Client: What chemical problem does this site on the cupin domain-containing protein from Marinomonas pose for a nanobody?

Consultant: It combines a hydrophobic strand with loops rich in charged residues, many of them basic. A binder has to cover the greasy side chains while satisfying nearby charges and backbone groups. The structures here are computed, not measured, so every effect on binding is a prediction.

Client: Here is the target: MPFLNSKPLNLSSPRTMNLIGKNGMKNLLCFSENMKIYQEHFFQNEVQQRFYRYTTDCYLFILDGQAFIQNGDQERSIKKHQGVWLKAGSNNKLVPISHRFECLIVTFQNSTAALTFTEFMQVQSTGTAEKSNSPPSNTRWILSSHPLVKIEIELIPKKCHGPLQYHRSTQKFLVSLTDTIQIIQTGKEHVLEAKSGLIFTPNSKHKIINNNEHSVQILNIYSPRVDRDKVLVINKTEH

And the starting nanobody: DVQLQASGGGSVQAGGSLRLSCVASQNISSLLFSGWYRQVPGSQRERVALIRKTEEFYAGSVEGRFTISRDNAKNSIYLQMNNLKPEDSAVYYCRAYRRSSYWGQGTQVTVSS

The two are predicted to dock like this:
């Protein structure tokens, strides 16, 4: 079955699916056969704590704010643009400590995955993650190489008109983290403000443009995980 | 030092296909990248395709027609060239990069109209 081209999702104006707890909001942003991505946002005085227990491993990424994440006798501080894996079946308590708190939750369906994955409750950020800086590819931080999904932060240089690119067999969920970028896809321009996202189906050709006088960080989530899948169209010579 | 042996060139009619092979003298799994370049006499050598662990790169003129691949068990790098055009005629060179570049001897591709 062919995949349709994705359309922009405005994470700041979510499509409401469910409300969680008292005054929290939870929105489904991405649904595939094996993966769901939710956005949640809370206000401090209305949500004092949340519990997460999923039947599969899940990934928590902070879009804005700060919290503690607790599991048994383990506790970690987590904040904006950091992420952490939570083990299948564990009881995880999230305690927001900022006025506003927004996060992404990546969950999976029908998966027997990852018996060898062990990096739970380890907070990852651009300050801790493995960095890749190999032109002509942009700088990236590998936040997770979980067998089910690849997660990375990518740095889009200032005044950058990026190459045409696509993925052969993976779906890409892209979120602008720090500022506005433009996406050219099928001749159309999409303006993605910070905390706005776009989903690309396999073979969806696109360009990423940063017209700002500063670099912009984006979050890329790929599913299913395929080692070599990204294709870039580049000039005959580099300058 | 890495030694590279290119093969698989030849003559074909436009619209035809060829598969180039490049065999390395040592394990290629540790290369930062490898790829294929081409050169027409009197012109600069141009980049055709590169391959890394997670990424493929193509010149715009060949994207969608050419596919680069790598087989670590055979220490080989391949270029599958489909829907060949006369302008694809050139000597094709493979490249391996670890700390410096190593080049194959080239293999001629000739595409007749």
């Amino acid at each position: 079955m062919p995949f349709l081209n994705s359309k922009p999702l405005n994470l700041s104006s979510p499509r409401t699916m469910n409300l969680i707890g008292k005054n929290g909001m939870k929105n489904l942003l991405c649904f595939s056969e094996n993966m769901k991505i939710y956005q949640e946002h809370f206000f401090q005085n209305e949500v004092q704590q949340r519990f997460y227990r999923y039947t599969t491993d899940c990934y928590l990424f902070i879009l804005d704010g700060q919290a503690f994440i607790q599991n048994g006798d383990q506790e970690r501080s987590i904040k904006k643009h950091q992420g952490v894996w939570l083990k299948a079946g564990s009881n995880n308590k999230l305690v927001p400590i900022s006025h506003r708190f927004e996060c992404l939750i990546v969950t999976f369906q029908n998966s027997t995955a990852a018996l060898t994955f062990t990096e739970f409750m380890q907070v990852q950020s651009t300050g801790t993650a493995e960095k890749s800086n190999s032109p002509p590819s942009n700088t990236r931080w590998i936040l997770s190489s979980h067998p089910l999904v690849k997660i990375e932060i990518e740095l889009i240089p200032k005044k950058c008109h990026g190459p045409l690119q696509y993925h052969r067999s993976t779906q890409k969920f892209l979120v602008s983290l720090t500022d506005t970028i433009q996406i050219i896809q099928t001749g159309k321009e999409h303006v993605l403000e910070a905390k706005s996202g776009l989903i690309f189906t396999p073979n969806s050709k696109h360009k990423i443009i940063n017209n700002n006088e500063h670099s912009v960080q984006i979050l890329n989530i790929y599913s299913p995980r395929v080692d070599r899948d990204k294709v870039l169209v580049i000039n005959k010579t580099e300058h | 030092d890495v030694q590279l042996q290119a093969s698989g060139g030849g003559s074909v009619q436009a619209g035809g296909s060829l598969r180039l092979s490049c065999v390395a003298s040592q394990n290629i799994s540790s290369l930062l990248f490898s790829g294929w370049y081409r050169q027409v006499p009197g012109s600069q050598r141009e980049r055709v395709a590169l391959i890394r662990k997670t990424e493929e790169f193509y010149a715009g003129s060949v994207e969608g027609r050419f596919t680069i691949s790598r087989d670590n068990a055979k220490n080989s790098i391949y270029l599958q060239m489909n829907n060949l055009k006369p302008e694809d005629s050139a000597v094709y060179y493979c490249r391996a990069y670890r700390r410096s570049s190593y080049w194959g001897q080239g293999t001629q591709v000739t595409v007749s109209s």

Numbering runs sequentially along each chain, without an antibody scheme. How does the nanobody sit?

Consultant: Its CDR2 pairs backbone to backbone with the target strand from K230 to I234. On the flanks, framework residues E46 and E63 form salt bridges with the target's K236 and K205.

Client: The first trial is E55F, in CDR2. The binder's E55 forms a salt bridge with target R140, hydrogen-bonds to S137 and rests against K230 and L232. What happens?

Consultant: The swap is predicted to impair binding greatly, and the complex has no reliable arrangement. In these surroundings, the ring presumably cannot settle well enough to repay the lost polar contacts.

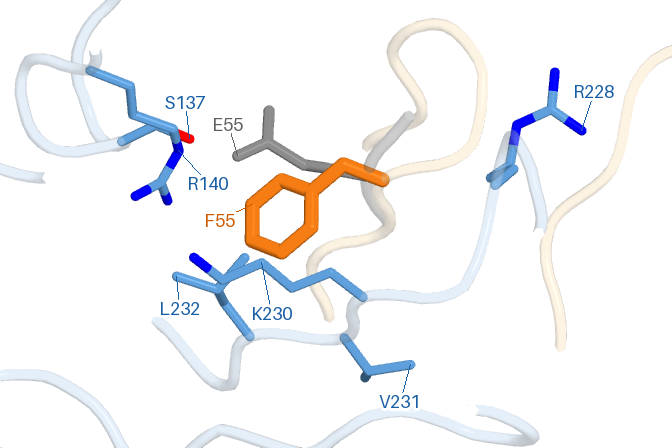
E55F laid onto the earlier pose near target S137, R140 and K230, with the old side chain gray, the new one orange and target residues blue. Dashes in these pictures mark polar contacts in a single prediction; a bond that most other predictions lack is treated as absent in the text.

Client: Next come S29N, S34M and R52D. Both serines are in CDR1, without steady target contact. R52, in CDR2, hydrogen-bonds to the backbone of target S134 and P135, and its own backbone bonds to R228.

Consultant: This ranks far lower than the starting design, with no dependable placement. Aspartate cannot donate arginine's hydrogen bonds, which may matter, but the three swaps cannot be separated.

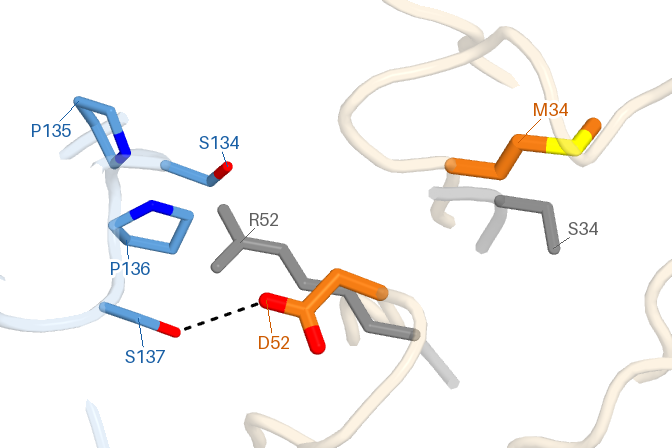
R52D and S34M, shown with target residues S134 to S137.

Client: What about E56Q? This CDR2 glutamate makes a salt bridge with target R168, touches R228 and pairs its backbone with K230 and L232.

Consultant: It is predicted to impair binding severely, leaving the pose uncertain. Glutamine keeps roughly the same shape, so the likely loss is the negative charge between two target arginines.

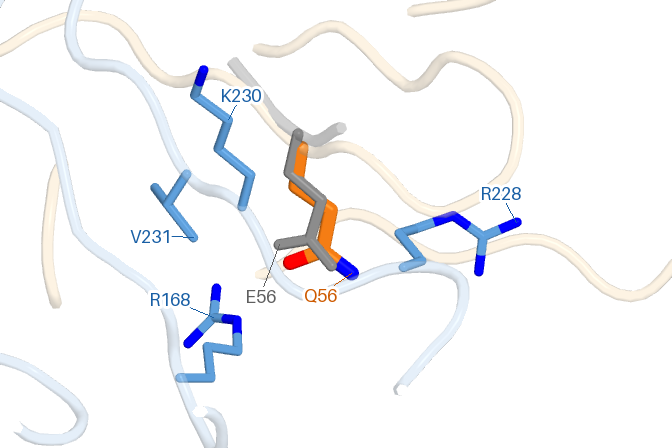
E56Q laid onto the earlier pose beside target R168, R228 and K230.

Client: Now K53R, E55N and A59D, all in CDR2. K53 grazes target D227 and R228, E55 has its bonds to S137 and R140, and A59 brushes V233 and I234.

Consultant: The set ranks far lower, and no clear binding mode emerges. Asparagine gives up the salt bridge and aspartate brings charge near hydrophobic residues. Either could contribute.

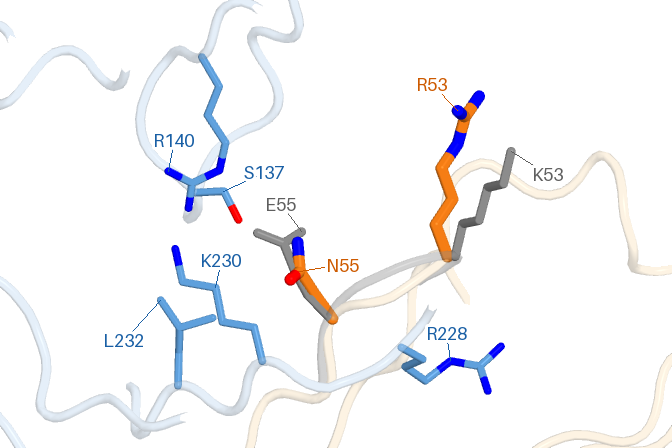
E55N and K53R laid onto the earlier pose near target S137, R140 and R228.

Client: And T54S, where the CDR2 threonine leans on target D227?

Consultant: That ranks far lower too. Serine only skims target R140 and the stretch from D227 to K230. Threonine's methyl group may help shape the loop, though the contacts hardly explain so large a drop.

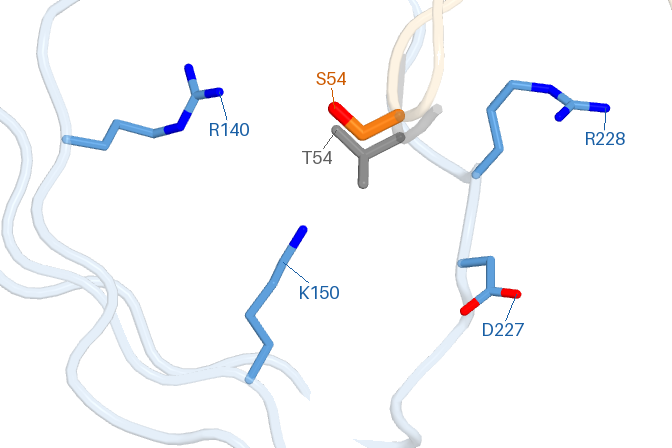
T54S with target R140, D227 and R228.

Client: Then Y58W. This CDR2 tyrosine hydrogen-bonds to target R168, lies against V231 and pairs its backbone with L232 and I234.

Consultant: The swap is predicted to impair binding sharply, and the nanobody's position becomes uncertain. Tryptophan lacks the hydroxyl, and its larger ring may disturb the strand pairing.

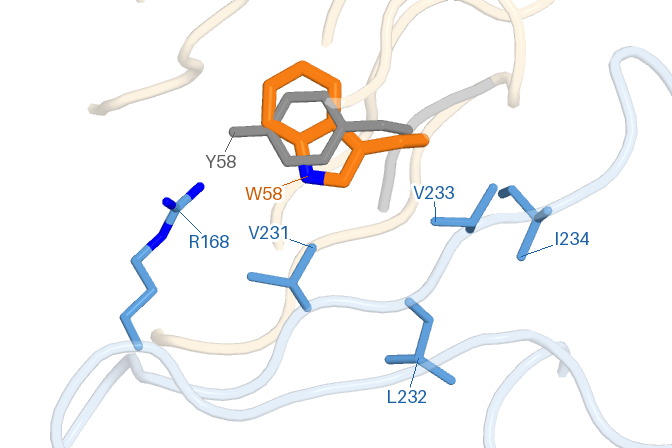
Y58W laid onto the earlier pose beside target R168 and V231 to I234.

Client: How do I51L, R52I and F57L fare? Within CDR2, I51 touches target R228, R52 holds the backbone of S134 and P135, and F57 covers P136, L232 and I234.

Consultant: They rank far lower, without a trustworthy pose. Isoleucine cannot replace arginine's side-chain hydrogen bonds, a plausible cause, although either leucine could share the blame.

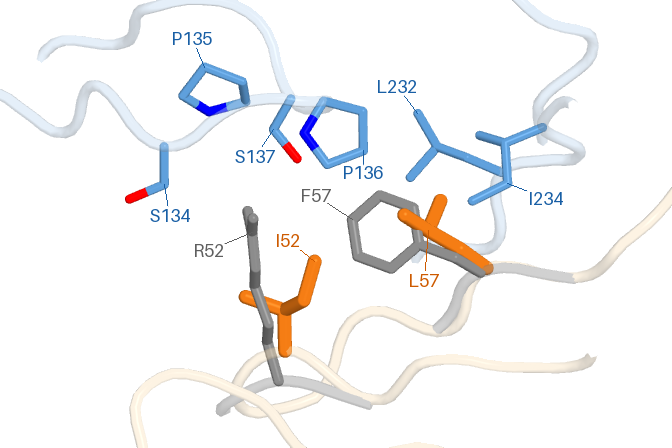
R52I and F57L laid onto the earlier pose near target S134, P135, L232 and I234.

Client: What about F57M alone, over that same patch of target P136, L232 and I234?

Consultant: It is predicted to improve binding and becomes the running best. Methionine touches the same residues, perhaps fitting more easily than a bulky, rigid ring. Elsewhere, the binder's R95 takes over from R47 in a salt bridge with target E238. Binder R47 gains a hydrogen bond to the T237 backbone, L50 meets I234, and E55 loses touch with L232.

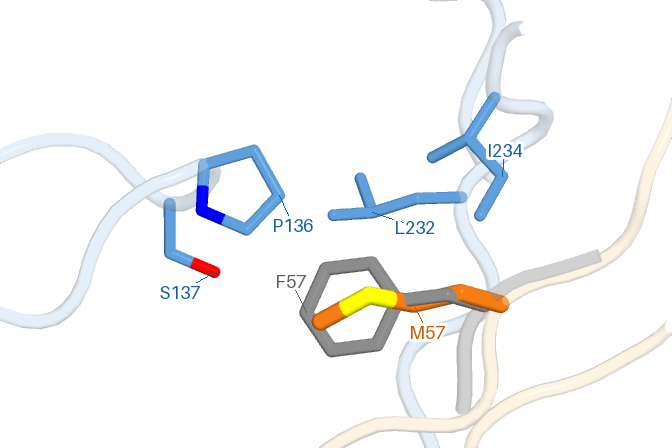
F57M with target P136, L232 and I234.

Client: With M57 in place, E55F comes up again. Here E55 hydrogen-bonds to target S137 and rests on K230.

Consultant: Against the running best it ranks far lower, with no settled pose. Methionine at binder position 57 apparently does not make this setting suitable for the ring.

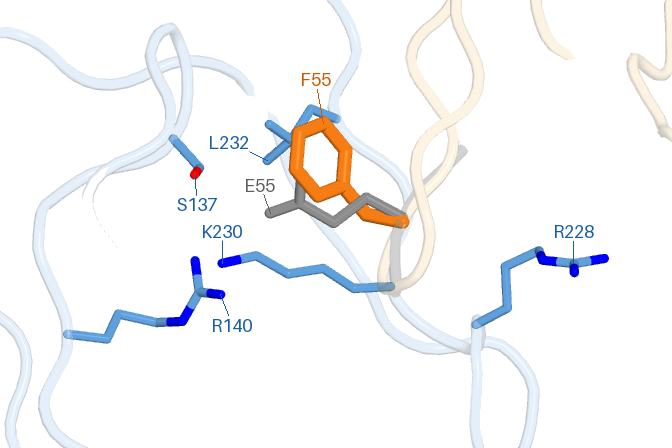
E55F with target S137, R140, K230 and L232.

Client: Next are T54Y, E56D and M57L. T54 now lightly touches target D227 to K230, E56 has its salt bridge with R168, and M57 covers P136, L232 and I234.

Consultant: The combination is predicted to impair binding, though less drastically. Y54 makes only glancing contacts. D56 keeps the strand pairing and forms salt bridges with both R168 and R228, consistent with an acid suiting this spot. L57 misses L232, and the binder's R47 loses its hold on K236 and T237. Those losses may outweigh the gains, but no single swap can be blamed.

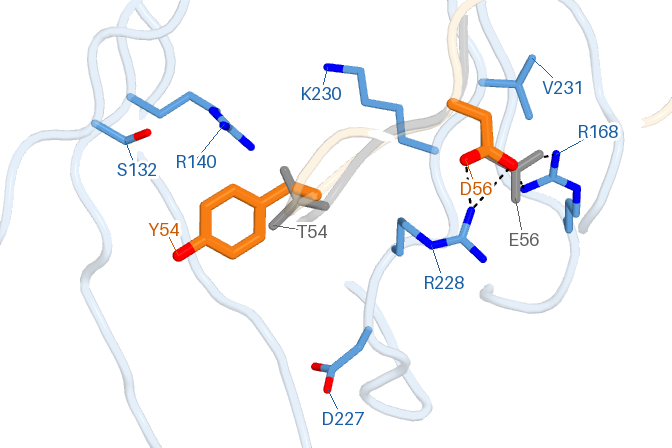
E56D and T54Y with target R140, R168 and R228.

Client: What of R52K, E55S and Y58S? The old residues hydrogen-bond to the target's S134 and P135 backbone, to S137 and to R168, respectively, and Y58 also covers V231.

Consultant: They rank far lower than the running best, and the pose is unresolved. All three side chains shrink, so the combined loss of reach and packing probably matters.

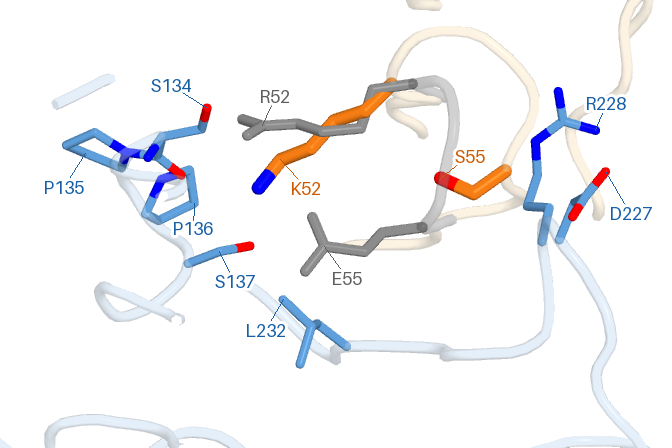
R52K and E55S laid onto the earlier pose near target S134 to S137 and R228.

Client: And R95I, in CDR3, where the arginine pairs with target E238?

Consultant: That swap is predicted to impair binding heavily, with no convincing placement. Isoleucine offers the glutamate no counter-charge, suggesting that this salt bridge helps anchor the nanobody.

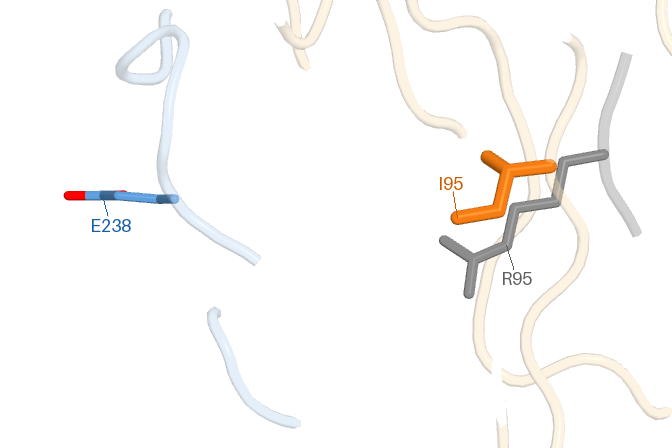
R95I with target E238.

Client: Now R52A, E56K and M57F. R52 bonds to the target's S134 and P135 backbone, E56 pairs with R168, and M57 lies on P136, L232 and I234.

Consultant: The trio ranks far lower and yields no reliable complex. It removes hydrogen bonds, puts a positive charge beside R168 and undoes the favorable methionine swap, so all three may contribute.

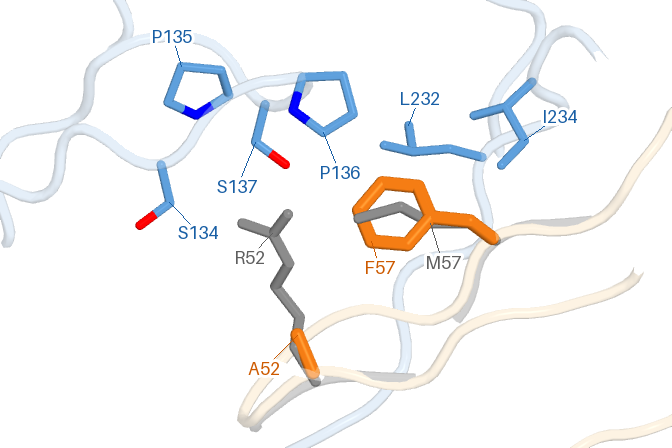
M57F and R52A laid onto the earlier pose near target S134, P136, L232 and I234.

Client: How about I51Y, E55F and M57G? I51 rests against target R228, E55 contacts S137 and K230, and M57 covers P136, L232 and I234.

Consultant: Together they are predicted to improve binding, and all three are carried forward. Y51 adds a hydrogen bond to R228. F55 nestles among S134, P136, S137, K230 and L232, its backbone bonding to R228, while G57 only brushes L232 and I234. The binder's L50 loses contact with I234 and R52 loses its bond to S134, but R70 is no longer near the like-charged R228.

Glycine plausibly makes room for the ring, which would explain why E55F ranks far lower with phenylalanine or methionine at 57. No trial separates that effect from the tyrosine's.

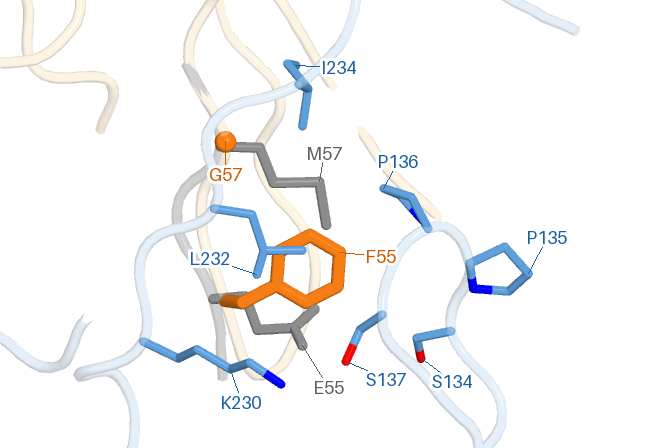
E55F and M57G with target S134, P136, K230, L232 and I234.

Client: Which design is best overall?

Consultant: That last one, which differs from the start by I51Y, E55F and F57G. It ranks far higher than the start, and its predicted interface is confident.

Its sequence is: DVQLQASGGGSVQAGGSLRLSCVASQNISSLLFSGWYRQVPGSQRERVALYRKTFEGYAGSVEGRFTISRDNAKNSIYLQMNNLKPEDSAVYYCRAYRRSSYWGQGTQVTVSS

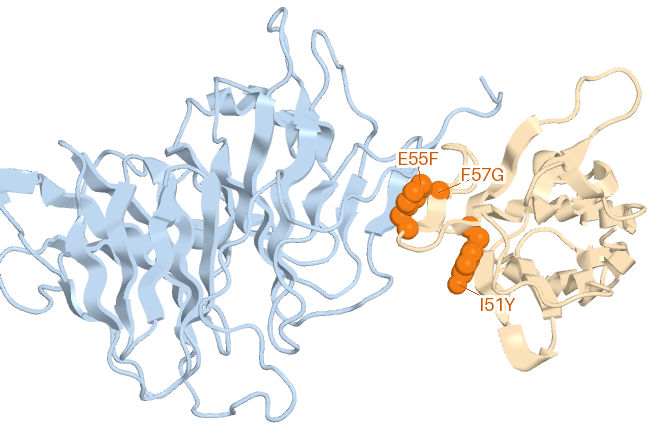
The whole final complex, with the target pale blue, the binder pale orange and side chains that differ from the start as orange spheres.

Client: So what does this target want from a binder?

Consultant: The predictions favor backbone pairing from binder positions 56 and 58 to the target strand, with an acid at 56 facing R168 and tyrosine at 58 over V231. They favor threonine at 54, which ends up bonded to R140, and arginine at 95 for E238. Arginine at 52 also looks worth keeping, though it is never swapped alone. In the framework, Y37, E46, R47 and E63 supply flanking contacts, none tested by a swap.

For the patch around target P136 and L232, the predictions favor phenylalanine at 55 with glycine at 57, accompanied by tyrosine at 51 against R228. They argue against combining that ring with a large side chain at 57, removing the charge at 56 or 95, trimming 54 to serine, or enlarging 58 to tryptophan.